# A minibinder against a helical face of a tetratricopeptide repeat protein

A phenylalanine near the target's N-terminus is the only aromatic residue in this site, with leucines and glutamates around it. The target is a tetratricopeptide repeat domain-containing protein from Candidatus Nitrosotalea okcheonensis, possibly just one domain of it.

Target sequence: MRLEQEFIKLNENTVELLSNKGSILAEKYGKISEALVCYNNALEINPDYVNALIGKGSCLATFGETKTAILFYNEALKIDPRNVDALIGKG

Starting binder, 86 residues: SSVSRRLERLFAELIRAQREFLESGRRDTLDVLERKLARADVAVERISAAAGDDAAERRAIREFRSRLRIMKVAARALRRLAESDQ

This is the structural model for those sequences.
Amino acid sequence: MRLEQEFIKLNENTVELLSNKGSILAEKYGKISEALVCYNNALEINPDYVNALIGKGSCLATFGETKTAILFYNEALKIDPRNVDALIGKG
Amino acid sequence: SSVSRRLERLFAELIRAQREFLESGRRDTLDVLERKLARADVAVERISAAAGDDAAERRAIREFRSRLRIMKVAARALRRLAESDQ
């Protein structure tokens, strides 16, 4: 019971760290494949993490995988329907 | 049951090790987490091999393996972050 709550909290912390690193790798360093690994690891821990869904969509769009990118933007919009980054990504 | 208690002790130990790394950021605390995950891998397989057909015990083992898999993903990812921060 308390252990499960702490497990969830630690997972949320890890997911946030991974997603933030992915964003830095993609946006600052142009390391799109490494960013995608960070987002995939985040989504394995929490499949509904909006920033990682959007980040993965952005990486896939950069690779020209536009139809697949839209699927991830749509998943993000299911959770946060007014997310500006996901709406722009579908654009 | 003794299976459930052993699995809960392993889980508590892993949670403390992960928390220690997330709070400290130190390489030695990540080394400890990784060693404890490896020991937990071995321990759960031994517990599973010795366990009978009890549905509650089998369910506890499946749940522990699921948590362990997630923690191993997290630990590998955290190692990669630590190495890239130089």

All structures here are predicted, and every binding outcome is computed from them rather than measured.

Binder helix 1 lies along target L3, E6, F7, L10 and T14, while helix 3 runs from target E4 and F7, past E44 and I45, to K21. Each variant is made from the best design so far, which I call the parent.

## Around target F7 and L10

The first swap is R to F at position 67, in helix 3, where the arginine rests on target F7 and forms a salt bridge with E4. The variant's predicted grip is far looser than before. The new ring touches both residues but cannot pair with a charge, and binder E63 now sits near target E4, so poorer electrostatics may contribute.

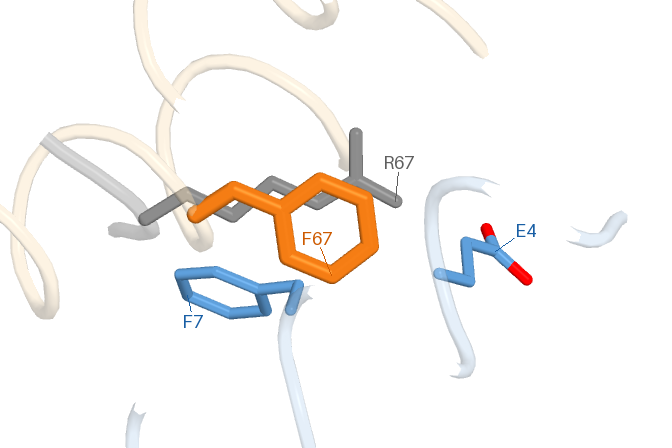
R to F at position 67, with the old side chain gray, the new one orange, and target E4 and F7 blue. Dashes in these pictures mark polar contacts in a single prediction; the text follows the consensus of the predictions, so the two can differ.

Next come Q to F at position 18 and V to R at position 73. Binder Q18 touches target L10 and hydrogen bonds to T14, while V73 lies against target E44 and I45. If tested, this pair should come out about level with the parent. F18 keeps the L10 contact without the hydrogen bond, and R73 only grazes E44. The contacts don't explain why those losses cost so little.

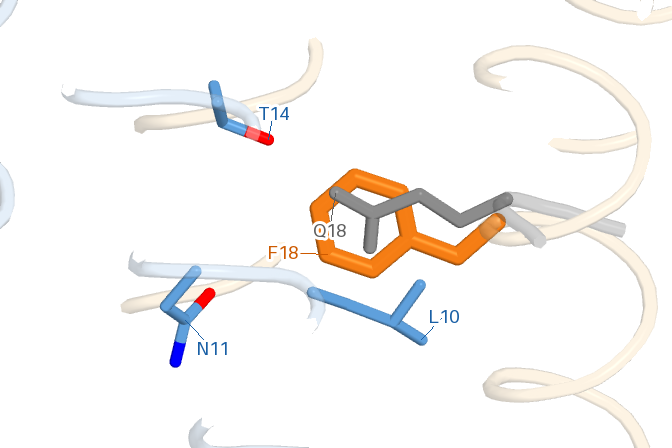
Q to F at position 18, beside target L10, N11 and T14.

Another variant combines A to V at position 12, which touches target L3, with Q to L at position 18, by target L10 and T14. This binder roughly matches the parent in predicted binding. V12 still meets L3 and the new leucine meets L10, suggesting that the hydrogen bond is dispensable here.

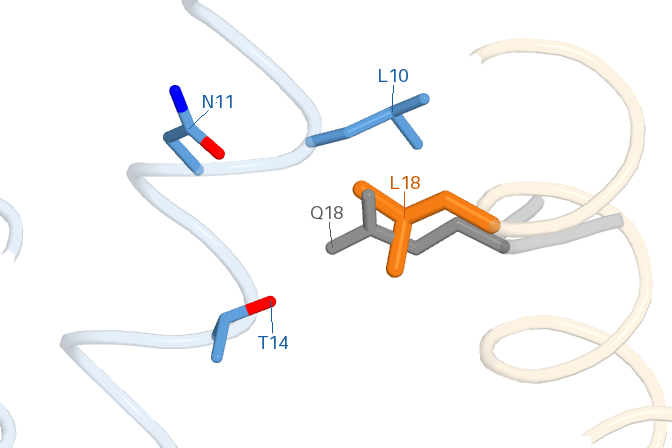
Q to L at position 18, with target L10, N11 and T14.

## Along helix 3, between target F7 and K21

Now take F to I at position 11, A to I at position 74 and L to D at position 81. In the parent, F11 covers target L3 and F7, A74 brushes target T14 and I45, and L81 sits against target L17, L18 and K21. Under these swaps, the modelled interface becomes much weaker. I74 gains packing on target N11, T14 and I45, and D81 pairs with target K21, but it loses L17, and I11 has no steady contact. Lost hydrophobic cover or crowding at 74 could be responsible.

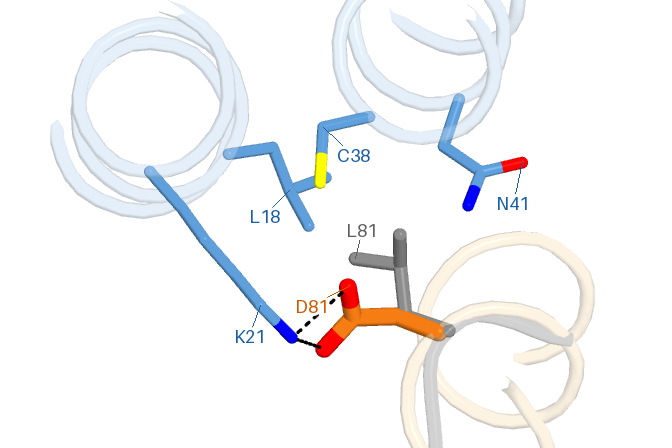
L to D at position 81 near target L18, K21, C38 and N41, with the old binder laid onto the new pose.

L to K at position 78 comes with R to G at position 80. L78 leans on target T14, and R80 just reaches target V37. Given these swaps, the variant is expected to fall far short of the parent. K78 hydrogen bonds to T14 and the G80 backbone to target K21, but binder D85 loses its salt bridge to K21. A charge at the interface and a helix-loosening glycine are both plausible costs.

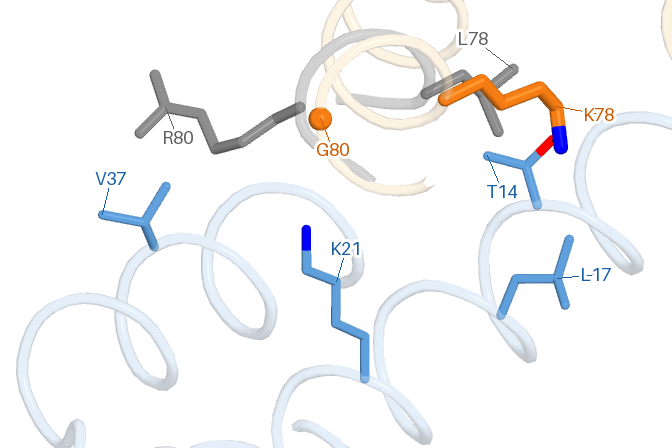
L to K at position 78 and R to G at position 80, with target T14, L17, K21 and V37.

The next set is R to E at position 67, I to V at position 70 and A to G at position 74. R67 meets target E4 and F7, I70 spans target F7 and I45, and A74 lightly touches target T14 and I45. The computed grip is much looser than before. No reliable bound arrangement emerges, so repulsion between binder E67 and target E4 is only a guess.

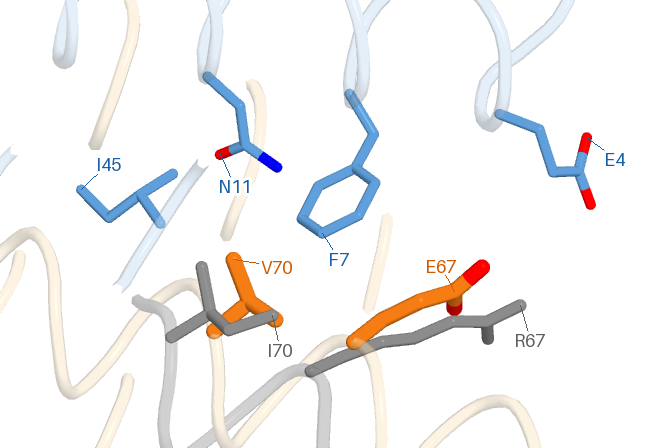
I to V at position 70 and R to E at position 67, with target E4, F7, N11 and I45.

Consider F to L at position 11, over target L3 and F7, together with L to V at position 81, against target L17, L18 and K21. In a test, this variant would be expected to come out ahead, and it becomes the parent. Binder L11 keeps L3, and V81 keeps L17 and K21. Contacts actually thin out, so they don't explain the gain, though smaller hydrophobic side chains may seat more easily.

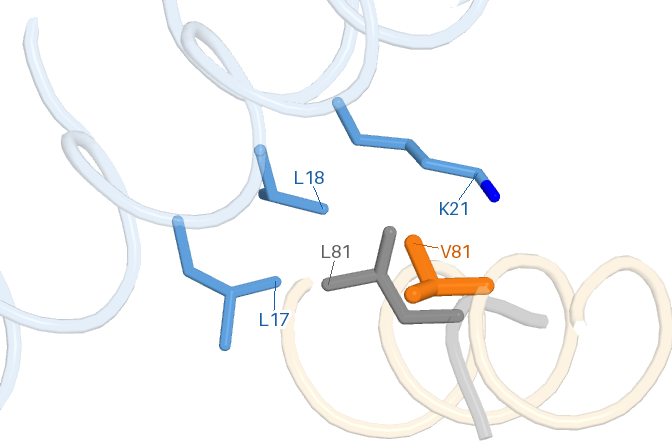
L to V at position 81, beside target L17, L18 and K21.

Then come R to W at position 67, A to E at position 74 and R to I at position 80. R67 engages target E4 and F7, A74 skims target T14 and I45, and R80 skims target V37 and N41. The resulting binder is predicted to underperform the parent badly. Its placement is too uncertain to read contacts from, but losing the salt bridge or putting a carboxylate near I45 could hurt.

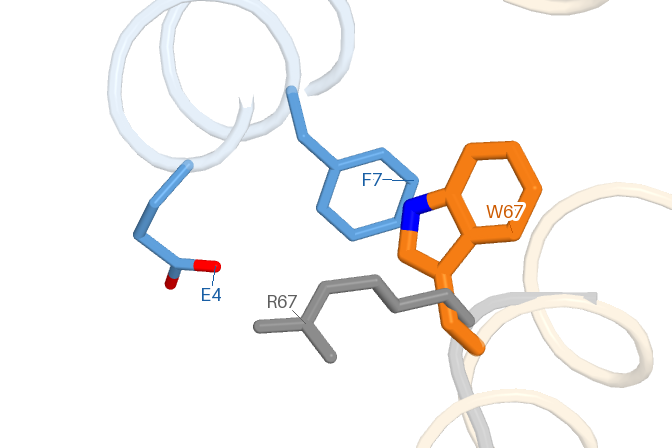
R to W at position 67 near target E4 and F7, with the variant laid onto the earlier design's pose.

## The loop after helix 1 and the middle of the site

G to K at position 25 changes a loop residue with no steady target contact. With this swap, the interface is predicted to become stronger, and K25 is carried forward. The lysine only grazes target L17, which hardly explains the result; an effect on loop shape is possible.

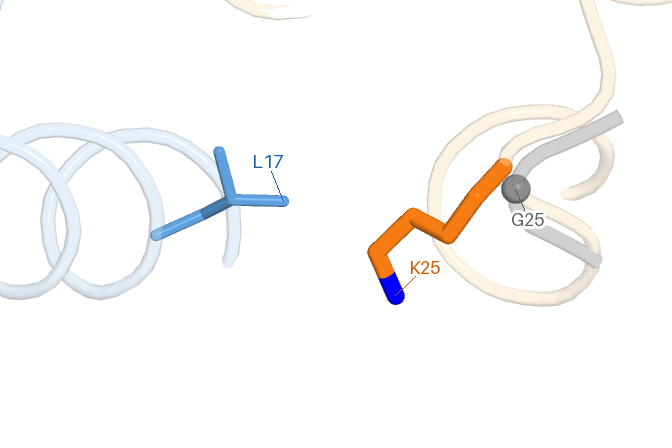
G to K at position 25, near target L17.

The following variant has Q to R at position 18, V to R at position 73 and R to N at position 80. The old residues contact target L10 and T14, E44, and V37, respectively. Given these changes, expect binding to fall well short of the parent's. R18 hydrogen bonds to target N11 and T14, R73 forms a salt bridge with target E44, and N80 loses touch. The new polar pairs may not repay the cost of stripping water from two arginines.

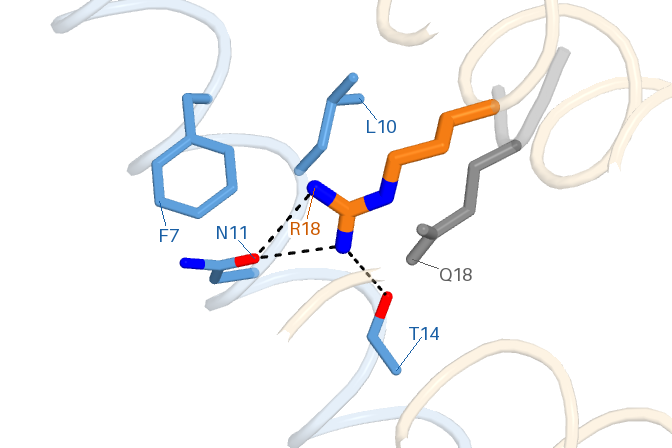
Q to R at position 18, with target F7, L10, N11 and T14.

## Helix 3, from target F7 across to V37

R to F at position 67 returns alone, in a parent whose arginine touches only target F7. The predicted grip is far looser than before. F67 also meets F7, while binder R80 slips off target V37. This parent shows no E4 salt bridge to lose, so that bond is unlikely to be the whole story at 67.

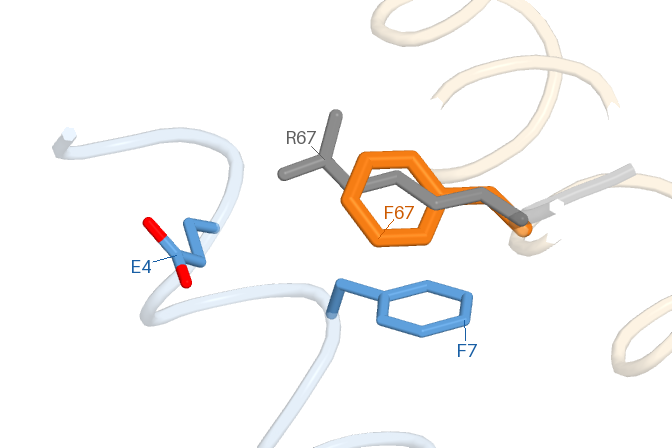
R to F at position 67, next to target E4 and F7.

M to S at position 71 replaces another side chain resting on target F7. If tested, it should come out behind the parent. Serine hardly reaches the ring, and although binder Q18 gains a hydrogen bond to target N11 and V73 regains target I45, the lost packing seems to matter more in this parent.

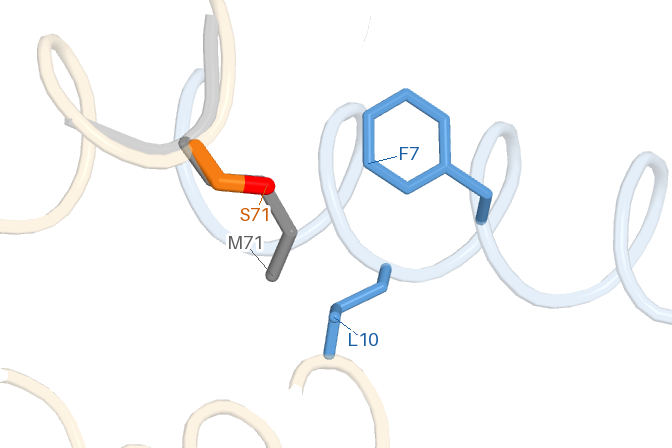
M to S at position 71, with target F7 and L10.

R to F at position 67, on target F7, is now paired with A to G at position 77, which nestles against target L18 and N41. This binder greatly underperforms the parent in modelled binding. F67 touches target E4 and F7, and G77 makes only faint contact. The swap at 67 is costly alone in this parent, so glycine needn't be to blame.

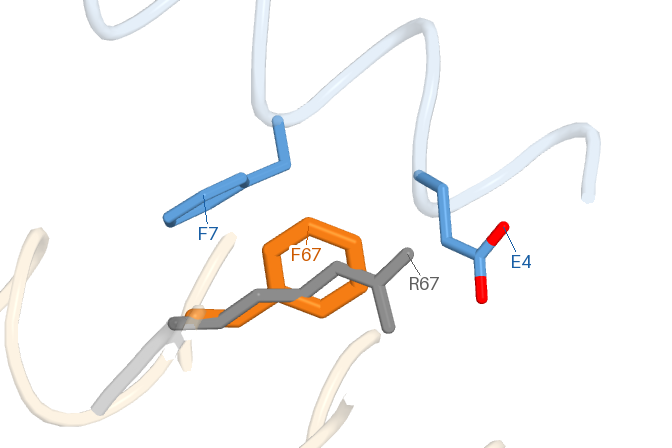
R to F at position 67, facing target E4 and F7.

Next are L to F at position 33, M to S at position 71 and R to F at position 80. L33, in binder helix 2, has no steady target contact, M71 rests on target F7, and R80 on target V37. Under these swaps, the computed interface becomes stronger, and all three enter the parent. F80 spreads across target E34, V37 and C38, while F33 stays off the target and S71 scarcely meets F7. The broader packing at 80 is a likely contributor, though an internal effect of F33 can't be separated from it.

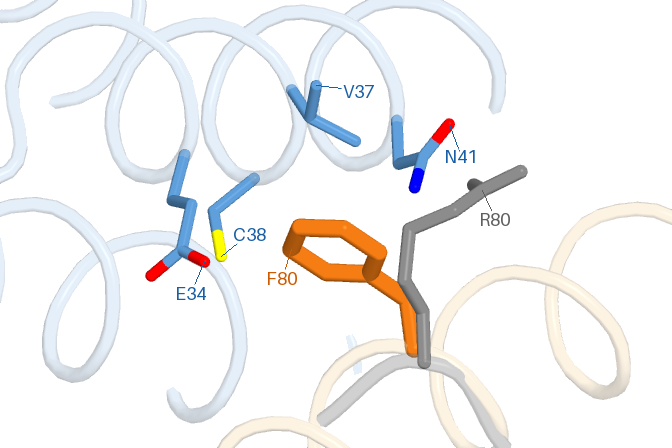
R to F at position 80, with target E34, V37, C38 and N41.

## The target's N-terminal end and the rim

E to L at position 8 and L to K at position 11 both lie in helix 1. In this parent, E8 touches target L3, and L11 touches target L3 and F7. Given this pair, the variant is expected to fall short of the parent. L8 keeps its contact, but K11 only brushes L3, probably because a charge suits this greasy patch poorly.

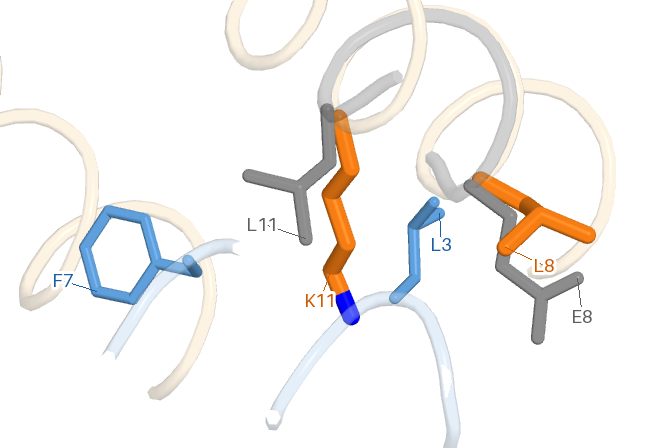
E to L at position 8 and L to K at position 11, with target L3 and F7.

R to F at position 67 and A to G at position 77 are now applied to the current parent, where R67 pairs with target E4 and leans on F7, and A77 meets target L18 and N41. The predicted grip is about the same as before. F67 lies against E4 and F7, and G77 nearly loses contact, much as last time. Perhaps the swaps at 33, 71 and 80 make the binder less reliant on R67.

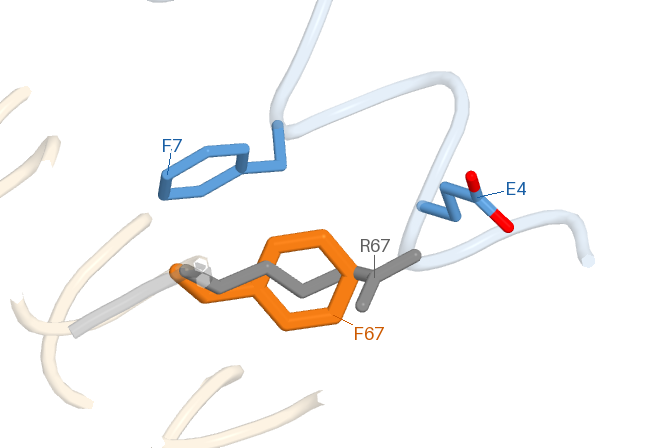
R to F at position 67, alongside target E4 and F7.

A to G at position 12 accompanies E to L at position 23. A12 now only skims target L3, and E23 has no steady partner on the target. If tested, the variant should finish roughly level with the parent. Contacts at both positions are unchanged, which suggests they are peripheral.

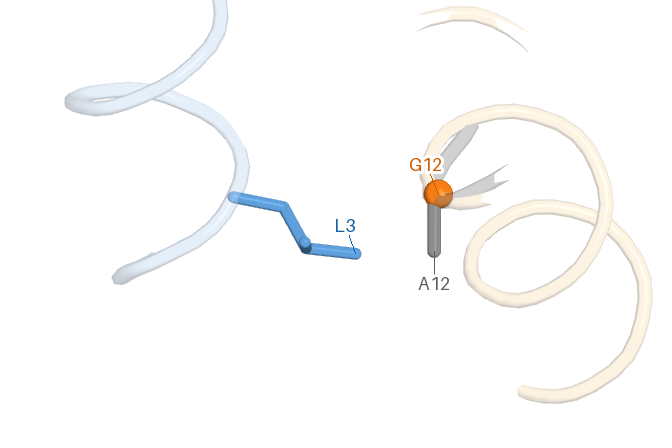
A to G at position 12, near target L3.

Another combination is S to P at position 2, R to A at position 16 and A to G at position 77. Only A77 steadily touches the target, at L18 and N41. This binder is predicted to roughly match the parent. P2 and A16 stay clear, G77 makes slight contact, and binder L78 picks up target L17. The methyl group at 77 appears expendable here.

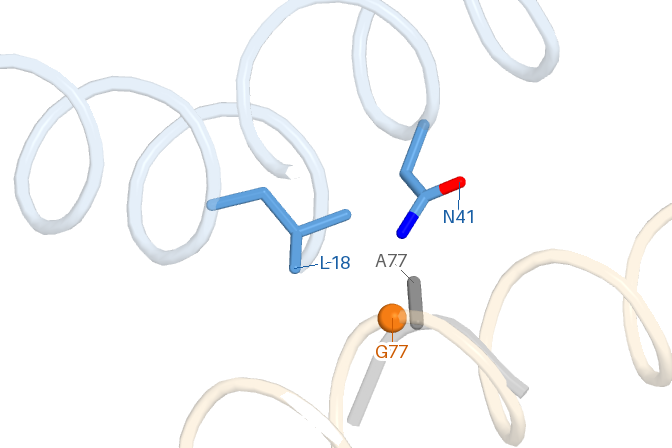
A to G at position 77, with target L18 and N41.

A to H at position 82 alters a helix 3 residue with no lasting target contact. Under this swap, the modelled interface becomes neither clearly stronger nor weaker, presumably because histidine doesn't engage the target either.

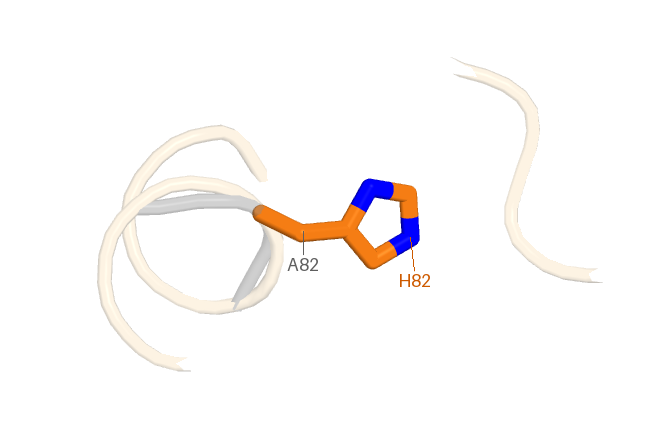
A to H at position 82, with no target residue close enough to draw.

## What this target wants

The best design carries F to L at position 11, G to K at 25, L to F at 33, M to S at 71, R to F at 80 and L to V at 81. It is predicted to bind far better than the start, with a confidently modelled interface.

Final sequence: SSVSRRLERLLAELIRAQREFLESKRRDTLDVFERKLARADVAVERISAAAGDDAAERRAIREFRSRLRISKVAARALRFVAESDQ

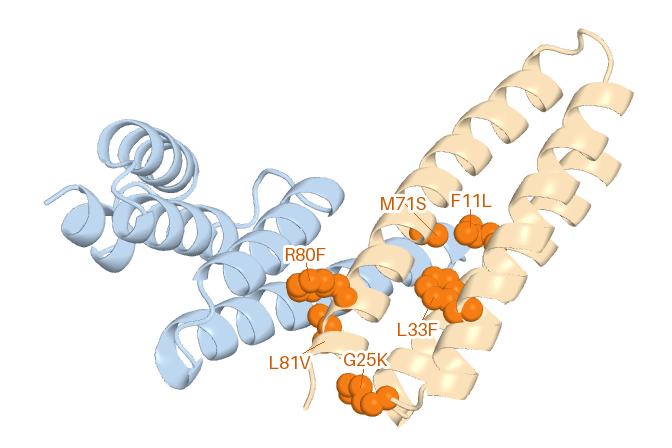
The whole final complex, with the target pale blue, the binder pale orange, and side chains that differ from the start as orange spheres.

The predictions favor a hydrophobic strip built from two helices. On binder helix 1, L11, I15 and L22 cover target L3, F7 and L10. On helix 3, I70 meets target F7, V73 target E44 and I45, L78 target T14, and V81 target L17 and K21. Modest aliphatic side chains at 11 and 81, and an aromatic at 80 over target V37 and C38, are favored as parts of combined swaps. Lysine at 25 is the only gain isolated by a single swap.

Salt bridges border the strip: binder R19 with target E6, R67 with target E4, and D85 with target K21. Arginine is the safest predicted choice at 67, although the final design tolerates phenylalanine there alongside G77. Binder Q18 hydrogen bonds to target N11 and T14, but variants with leucine or phenylalanine there hold level.

The predictions disfavor variants that put a charge into the strip at 11, 74, 78 or 81, though each of those came with other swaps. They also disfavor serine at 71 on its own, despite its place in the best design. Avoid trading hydrophobic packing for an extra hydrogen bond or salt bridge, since several variants gain such bonds and are still predicted to bind much more weakly.